The target was a bacterial protein containing a terminase large subunit gp17-like C-terminal domain: MTWVDIRTAYPNQWLIVEALEAYTDAQSQRILSRIAVIESCGDGGAAMKRYRELHNEYPSRELYFVHTSRQNLDIQERHWLGVRRGAAKVS

The starting binder was a 123-residue nanobody: ELQLVESGGGLVQAGGSLTVSCAASGFTSSIKTMGWSRQAPGKERELVAMIENDGLTAYADTVEGRFTISRDNAKNTLYLQMNSLKPEDTAMYYCVATEGYAFDLYNPREAYWGQGTQVTVSG

A model of the two together, with the target as the first chain:
């Protein structure tokens, strides 16, 4: 599904989603071209808890939690600036 | 060059209150979401609260009703008011910021992190 399709099917709720197909563009924006809905969550707290559990069990899956009120995901890939605590990096 | 510096941590008795702050310098209008993550010794990081640029908030079940996240855009400062503190709230508290609304806080592609401020709840 696309993000537009997901927002239509799952209005005004917290979701756990997985990027099934994605790429990073020249502006370092992560573009999710095919997305699976993994779970619908009752609130943001449930989404955060469920995301943590899934990440701990499946650390290689590209999972996100997000509210479907957001028209755009706006995911940014971080530049590698050096190995420092508190700095974003690209893996 | 966004930098996040936390302050206000300390030792507090169980049942007490504490406010931690995160000063953002170099802040850009591209930041969509800020939050607080915590890590107790030997435990995984846990996002406890988040606030988006339009005021949407979310709280972990373990802190809901006790913690309040807020942001002062004029001062570029994020706050976490912590009430009714419990020993299990003892952790290093990190300010986090992202340029997006989708959260993958265990993957470095998405977030800026501060150095943390220690909160210790005795009792």
């Amino acid at each position: 599904m696309t993000w537009v399709d997901i927002r239509t099917a799952y209005p005004n709720q917290w979701l756990i989603v997985e990027a099934l197909e994605a790429y990073t563009d020249a502006q370092s924006q992560r573009i999710l071209s095919r997305i699976a809905v993994i779970e619908s969550c009752g609130d943001g707290g449930a989404a955060m808890k469920r995301y943590r559990e899934l990440h701990n069990e499946y650390p290689s899956r590209e999972l996100y939690f997000v509210h479907t009120s957001r028209q755009n995901l706006d995911i940014q890939e971080r530049h590698w600036l050096g190995v420092r605590r508190g700095a974003a990096k690209v893996s | 060059e966004l930098q996040l510096v936390e302050s206000g941590g300390g030792l507090v008795q169980a049942g007490g209150s504490l406010t931690v702050s995160c000063a953002a310098s170099g802040f850009t209008s591209s930041i969509k979401t800020m939050g607080w993550s915590r890590q107790a010794p030997g435990k995984e990081r846990e996002l406890v609260a988040m606030i988006e640029n339009d005021g949407l908030t979310a709280y972990a079940d373990t802190v809901e009703g006790r913690f309040t996240i807020s942001r002062d855009n004029a001062k570029n400062t994020l706050y976490l008011q912590m009430n009714s503190l419990k020993p299990e709230d003892t952790a290093m508290y990190y300010c986090v910021a992202t340029e997006g609304y989708a959260f993958d806080l265990y993957n470095p592609r998405e977030a800026y992190w501060g150095q943390g401020t220690q909160v210790t709840v005795s009792g």

The site combined a target helix carrying M48, Y51 and H55, strands bearing aromatic W14, Y64 and F65, and a largely polar loop from R70 to R78. The nanobody met it mainly through its CDR2 and CDR3 loops.

Every structure and binding effect here was computed, not measured. Numbering runs sequentially along each chain, mutations always belong to the binder, and the template means the best design so far.

## Step 1: L56D, D104P

With L56D and D104P, the binder was predicted to bind worse. In CDR2, L56 had rested against target W14 and H67, while CDR3's D104 had hydrogen-bonded to target Y51. The variant could not be placed reliably, perhaps because a charge suited the tryptophan poorly or proline constrained the loop.

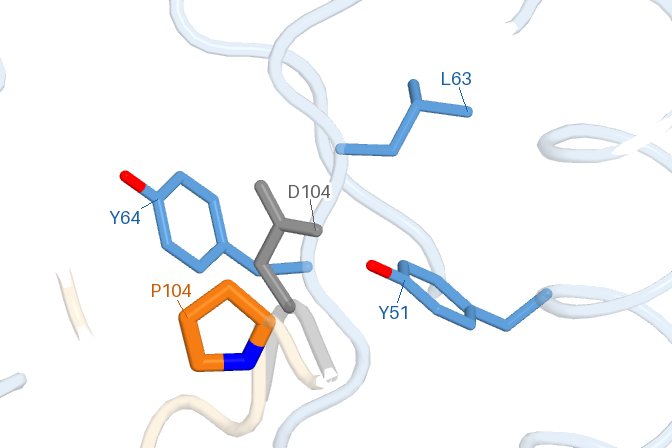
D104P beside target Y51, L63 and Y64, with the old side chain gray, the new one orange and the target blue. In every panel, a dashed line is a polar contact in that particular model; the text counts only contacts that most of the models share.

## Step 2: F103Y, P108I

When F103Y and P108I entered CDR3, predicted binding was essentially unchanged. Tyrosine preserved the aromatic ring, the packing against target W14 and F65, and the backbone hydrogen bond to F65. Binder position 108 remained peripheral. Ties like this left the template in place.

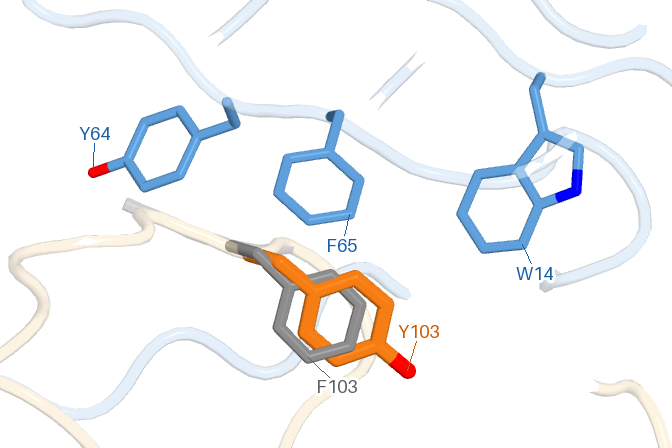
F103Y beside target W14, Y64 and F65.

## Step 3: M50I, Y101Q

M50I in CDR2 and Y101Q in CDR3 had a neutral influence on modelled binding. Isoleucine still reached target W14 but lost F65, while glutamine kept contact with target R70 and hydrogen-bonded to L73's backbone. The pose shifted, rearranging the packing around binder A102.

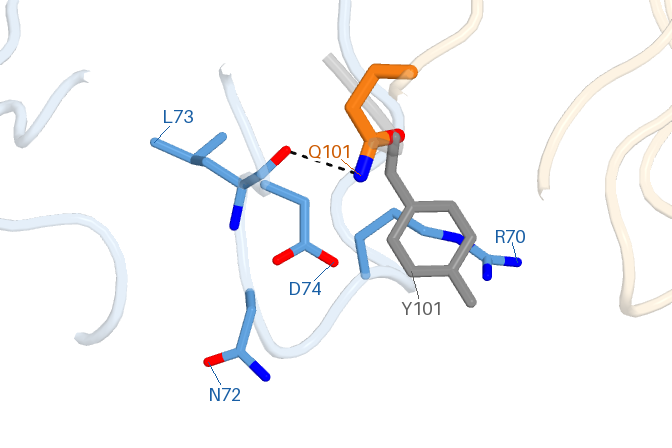
Y101Q near target R70, N72, L73 and D74.

## Step 4: L56W, E99D

L56W with E99D was a predicted loss for binding, and no convincing complex emerged. Tryptophan may have crowded target W14 and H67, or the shorter aspartate may have fallen short of the salt bridge that CDR3's E99 had made with target R78.

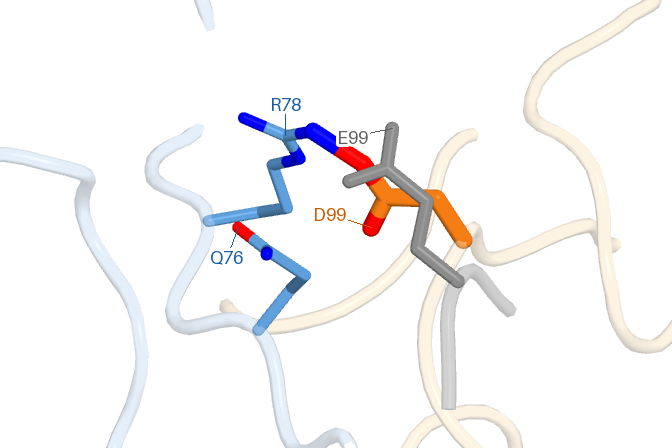
E99D near target Q76 and R78.

## Step 5: D104G, N107K

With D104G and N107K in CDR3, the binder was predicted to bind better, and it became the template. Glycine gave up aspartate's hydrogen bond to target Y51, but the pose shifted, and binder L105 now bonded to Y51 through its backbone and leaned on target H55. Glycine's flexibility may have allowed this, although K107, which made no lasting contact, could also have contributed.

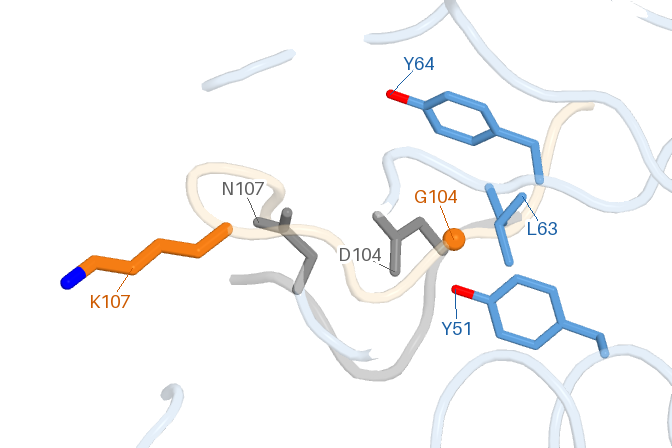
D104G and N107K with target Y51, L63 and Y64.

## Step 6: G104D, E110N

When G104D and E110N were introduced, computed binding weakened. Restoring aspartate did not restore its bond to target Y51, and N110 only grazed target R78, where glutamate had packed. The binder shifted, and its G100 and Y101 lost their backbone hydrogen bonds to target D74 and L73, a plausible source of the decline.

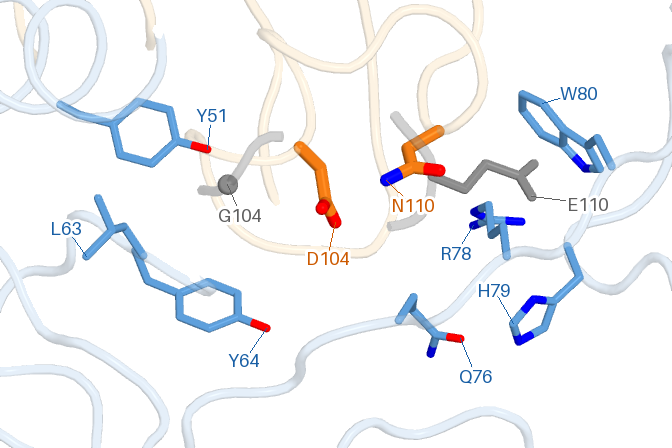
G104D and E110N with target Y51, Y64, Q76 and R78.

## Step 7: D54G, Y59D

Within CDR2, D54G and Y59D made little difference to predicted binding. Glycine removed a salt bridge to target R70, but binder N53 gained a backbone hydrogen bond to that residue, possibly compensating. Binder position 59 only brushed target G45 and M48, before and after.

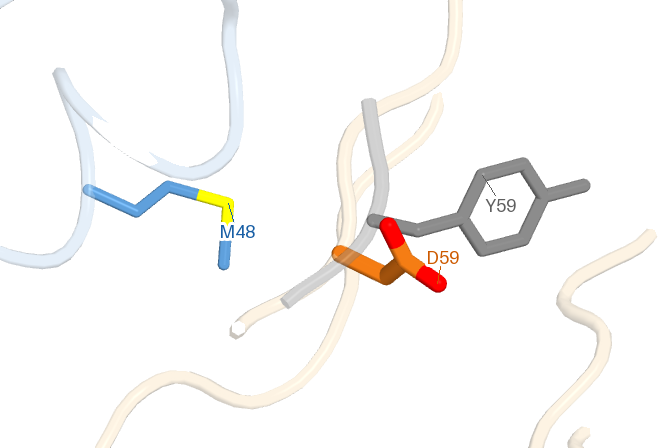
Y59D near target M48.

## Step 8: F103L, L105N

F103L with L105N was a loss for modelled binding and left the binder's placement uncertain. F103 had lain against target F65, and L105 against target Y51 and H55. Removing an aromatic ring and making the leucine site polar probably left CDR3 less suited to those rings.

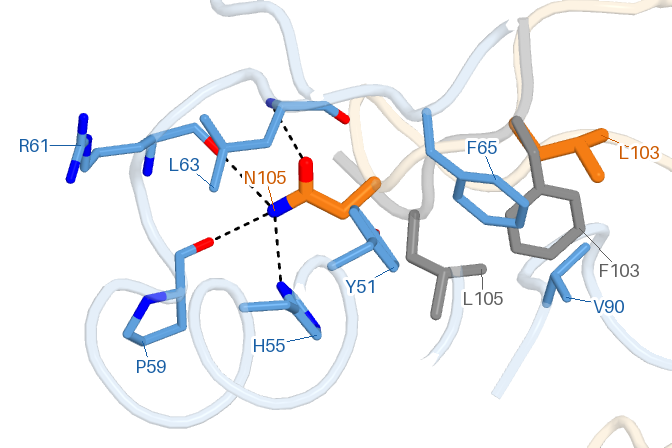
F103L and L105N with target Y51, H55 and F65.

## Step 9: L105I, E110Y

With L105I and E110Y, the binder was expected to bind about as well as before. In a shifted pose, I105 lost the backbone bond to target Y51 and the packing on H55. Y110 exchanged target R78 for Y64, I75 and E77, so the gains and losses may have cancelled.

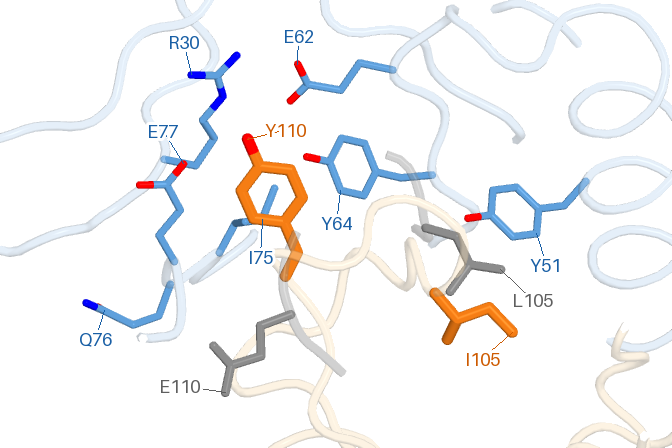
L105I and E110Y with target Y51, Y64, I75 and E77.

## Step 10: Y101D, R109K

When Y101D and R109K entered CDR3, predicted binding fell sharply, with no dependable pose. Y101 had packed against target R70, while R109 had contacted target Y64 and I75 and hydrogen-bonded to Q76's backbone. Aspartate lacks tyrosine's broad face and lysine lacks arginine's flat, bond-rich tip, so either could have been responsible.

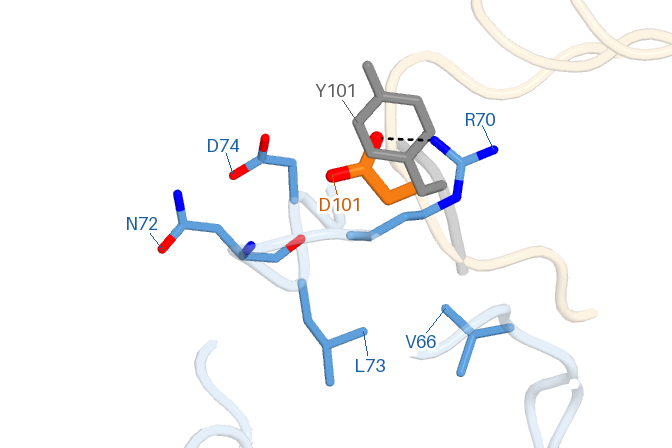
Y101D near target R70, L73 and D74.

## Step 11: A58L, A102W

A58L in CDR2 and A102W in CDR3 strongly disfavored computed binding, and the complex was left unresolved. A58 had sat against target G44, and A102 had nestled among target Y64, V66, L73 and I75. These close fits probably left little room for larger side chains.

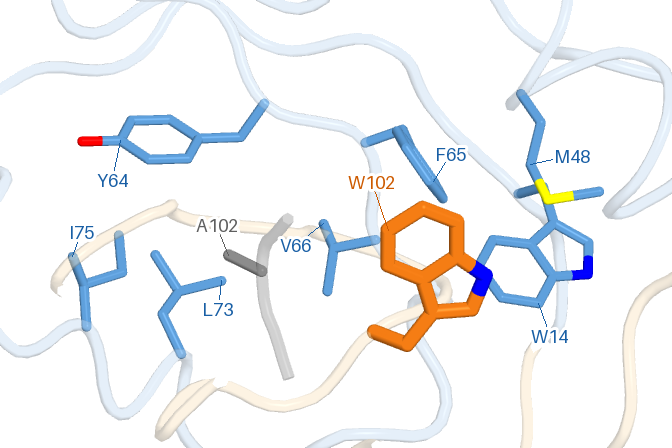
A102W laid onto the earlier design's pose, among target Y64, V66, L73 and I75.

## Step 12: A102Y, Y106Q

A102Y with Y106Q was a predicted loss, again without a trustworthy pose. Another large ring at binder position 102 may have overfilled the same hydrophobic hollow. However, glutamine also replaced a CDR3 tyrosine that had covered target S60, R61 and E62.

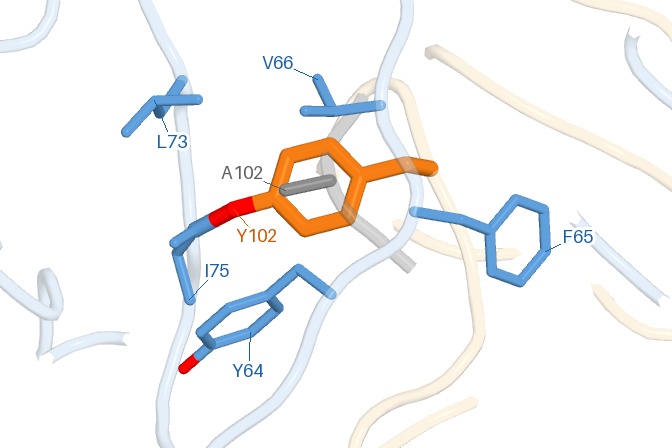
A102Y among target Y64, V66, L73 and I75.

## Step 13: M50W, F103Y

With M50W and F103Y, the binder was predicted to bind worse and found no clear placement. M50 had fitted among target W14, M48 and F65, and F103 had also touched F65. Since F103Y had been tolerated in step 2, the bulky tryptophan seemed the likelier cause, though the template had since changed.

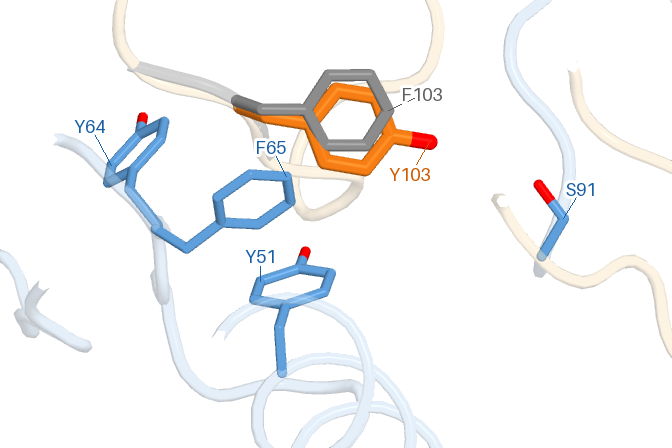
F103Y beside target Y51, Y64 and F65.

## Step 14: F103V, A111Y

When F103V and A111Y were introduced into CDR3, modelled binding weakened. Valine kept the packing and backbone bond with target F65, and Y111 made no stable contact. Binder R109 lost its hydrogen bond to target Q76, which may have mattered alongside valine's smaller surface.

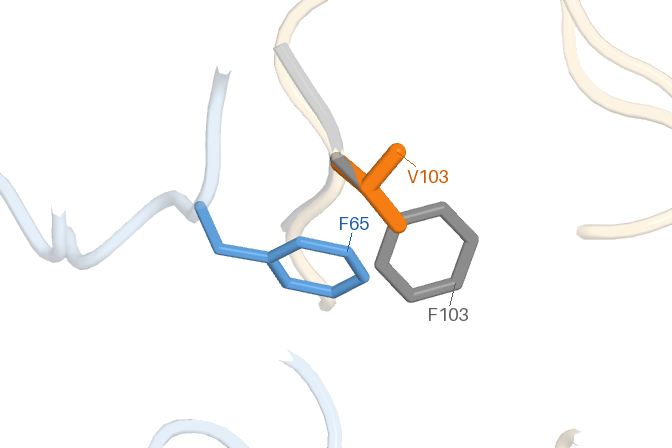
F103V beside target F65.

## Step 15: E52D, E110N

E52D in CDR2 and E110N in CDR3 favored predicted binding, and both joined the template. The shorter D52 retained the salt bridge to target R70, while N110 traded packing on target R78 for a hydrogen bond to Q76's backbone. Binder A58 gained contact with target W14 and M48, although binder G100 and A102 lost backbone bonds. E110N had also appeared in step 6's weaker variant, so it could not take the credit alone.

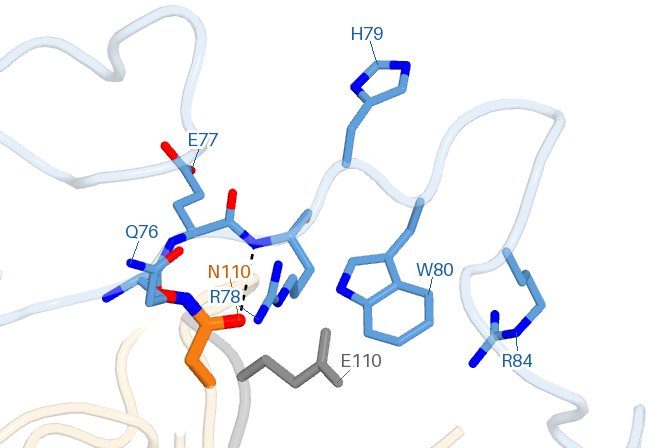
E110N near target Q76, E77 and R78.

## Step 16: T28I, Y106F

T28I with Y106F was computed to be binding-neutral. In CDR1, position 28 made no steady contact either way. F106 lay against target S60, R61 and E62, where tyrosine in this template had reached only E62, suggesting that the hydroxyl was dispensable.

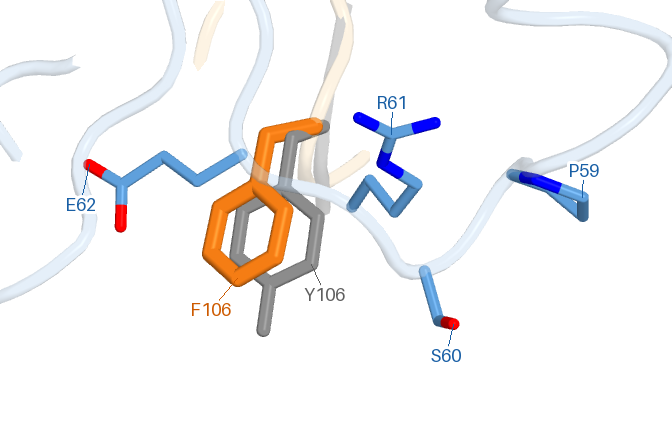
Y106F beside target P59, S60, R61 and E62.

## Step 17: T98K, Y106F

With T98K and Y106F in CDR3, the binder was predicted to bind far worse. F106 touched the same target residues as in step 16, and neither threonine nor lysine at 98 engaged the target consistently. The contacts did not explain the drop.

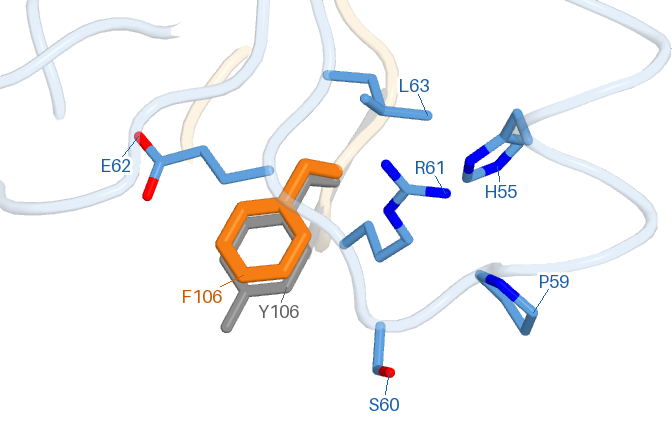
Y106F with target H55, S60, R61 and E62.

## Step 18: T33L, T98K

When T33L and T98K were introduced, predicted binding improved, and both were kept. L33 in CDR1 made no lasting contact, and K98 only skimmed target I75 and Q76. Binder G100 regained its backbone bond to target D74 as binder K32 lost contact there. Given step 17, the effect was probably indirect and dependent on the combination.

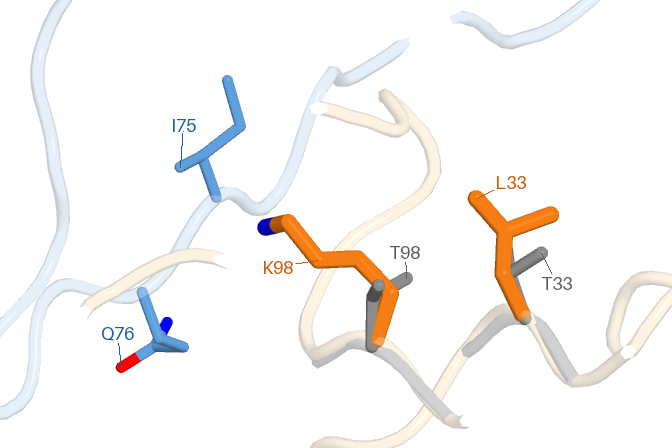
T33L and T98K with target I75 and Q76.

## Step 19: A58S, F103L

A58S and F103L within the binding loops strongly disfavored modelled binding, leaving no reliable pose. A58 had packed against target W14, G44 and M48, and F103 against target Y51 and F65. Serine may have been too polar for its patch, and leucine a poor substitute for the ring.

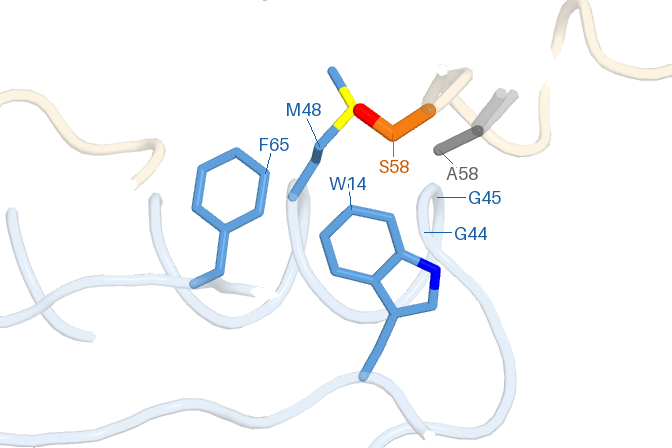
A58S near target W14, G44 and M48.

## The final design

The best design overall came from step 18: ELQLVESGGGLVQAGGSLTVSCAASGFTSSIKLMGWSRQAPGKERELVAMIDNDGLTAYADTVEGRFTISRDNAKNTLYLQMNSLKPEDTAMYYCVAKEGYAFGLYKPRNAYWGQGTQVTVSG

It carried T33L, E52D, T98K, D104G, N107K and E110N. It was predicted to bind far better than the starting nanobody, with moderate confidence in the modelled interface.

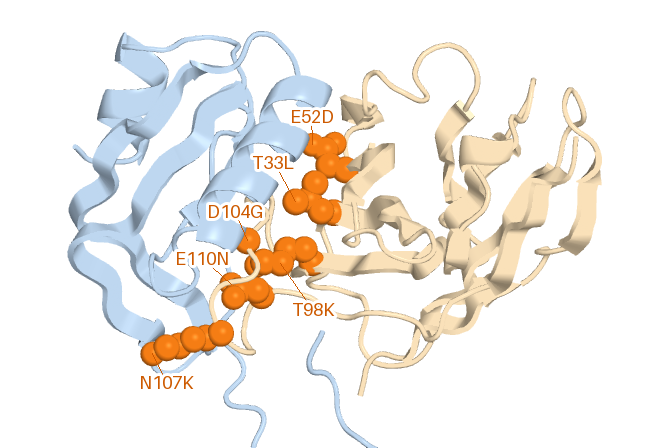
The final complex, with the target pale blue, the binder pale orange and the changed side chains as orange spheres.

## What this target wants

The predictions favored a CDR3 that paired its backbone with the target's, joining binder G100, Y101 and F103 to target D74, L73 and F65. Along that loop, they favored a small alanine at 102, aromatic rings at 103 and 106, a flexible glycine at 104, and leucine at 105 against target H55, with isoleucine tolerated.

Around this core, modest hydrophobic side chains at binder positions 47, 50, 56 and 58 covered target W14, M48 and F65. Complementary charges lined the edges: binder D52 and D54 met target R70, binder E46 and E99 met target R52 and R78, and binder R109 met target E77.

Because mutations came in pairs, rules for single positions remained inferences. Still, the predictions argued against large rings at binder positions 50, 56 and 102, aspartate at 56 or 101, leucine or serine at 58, and an aliphatic replacement for the ring at 103.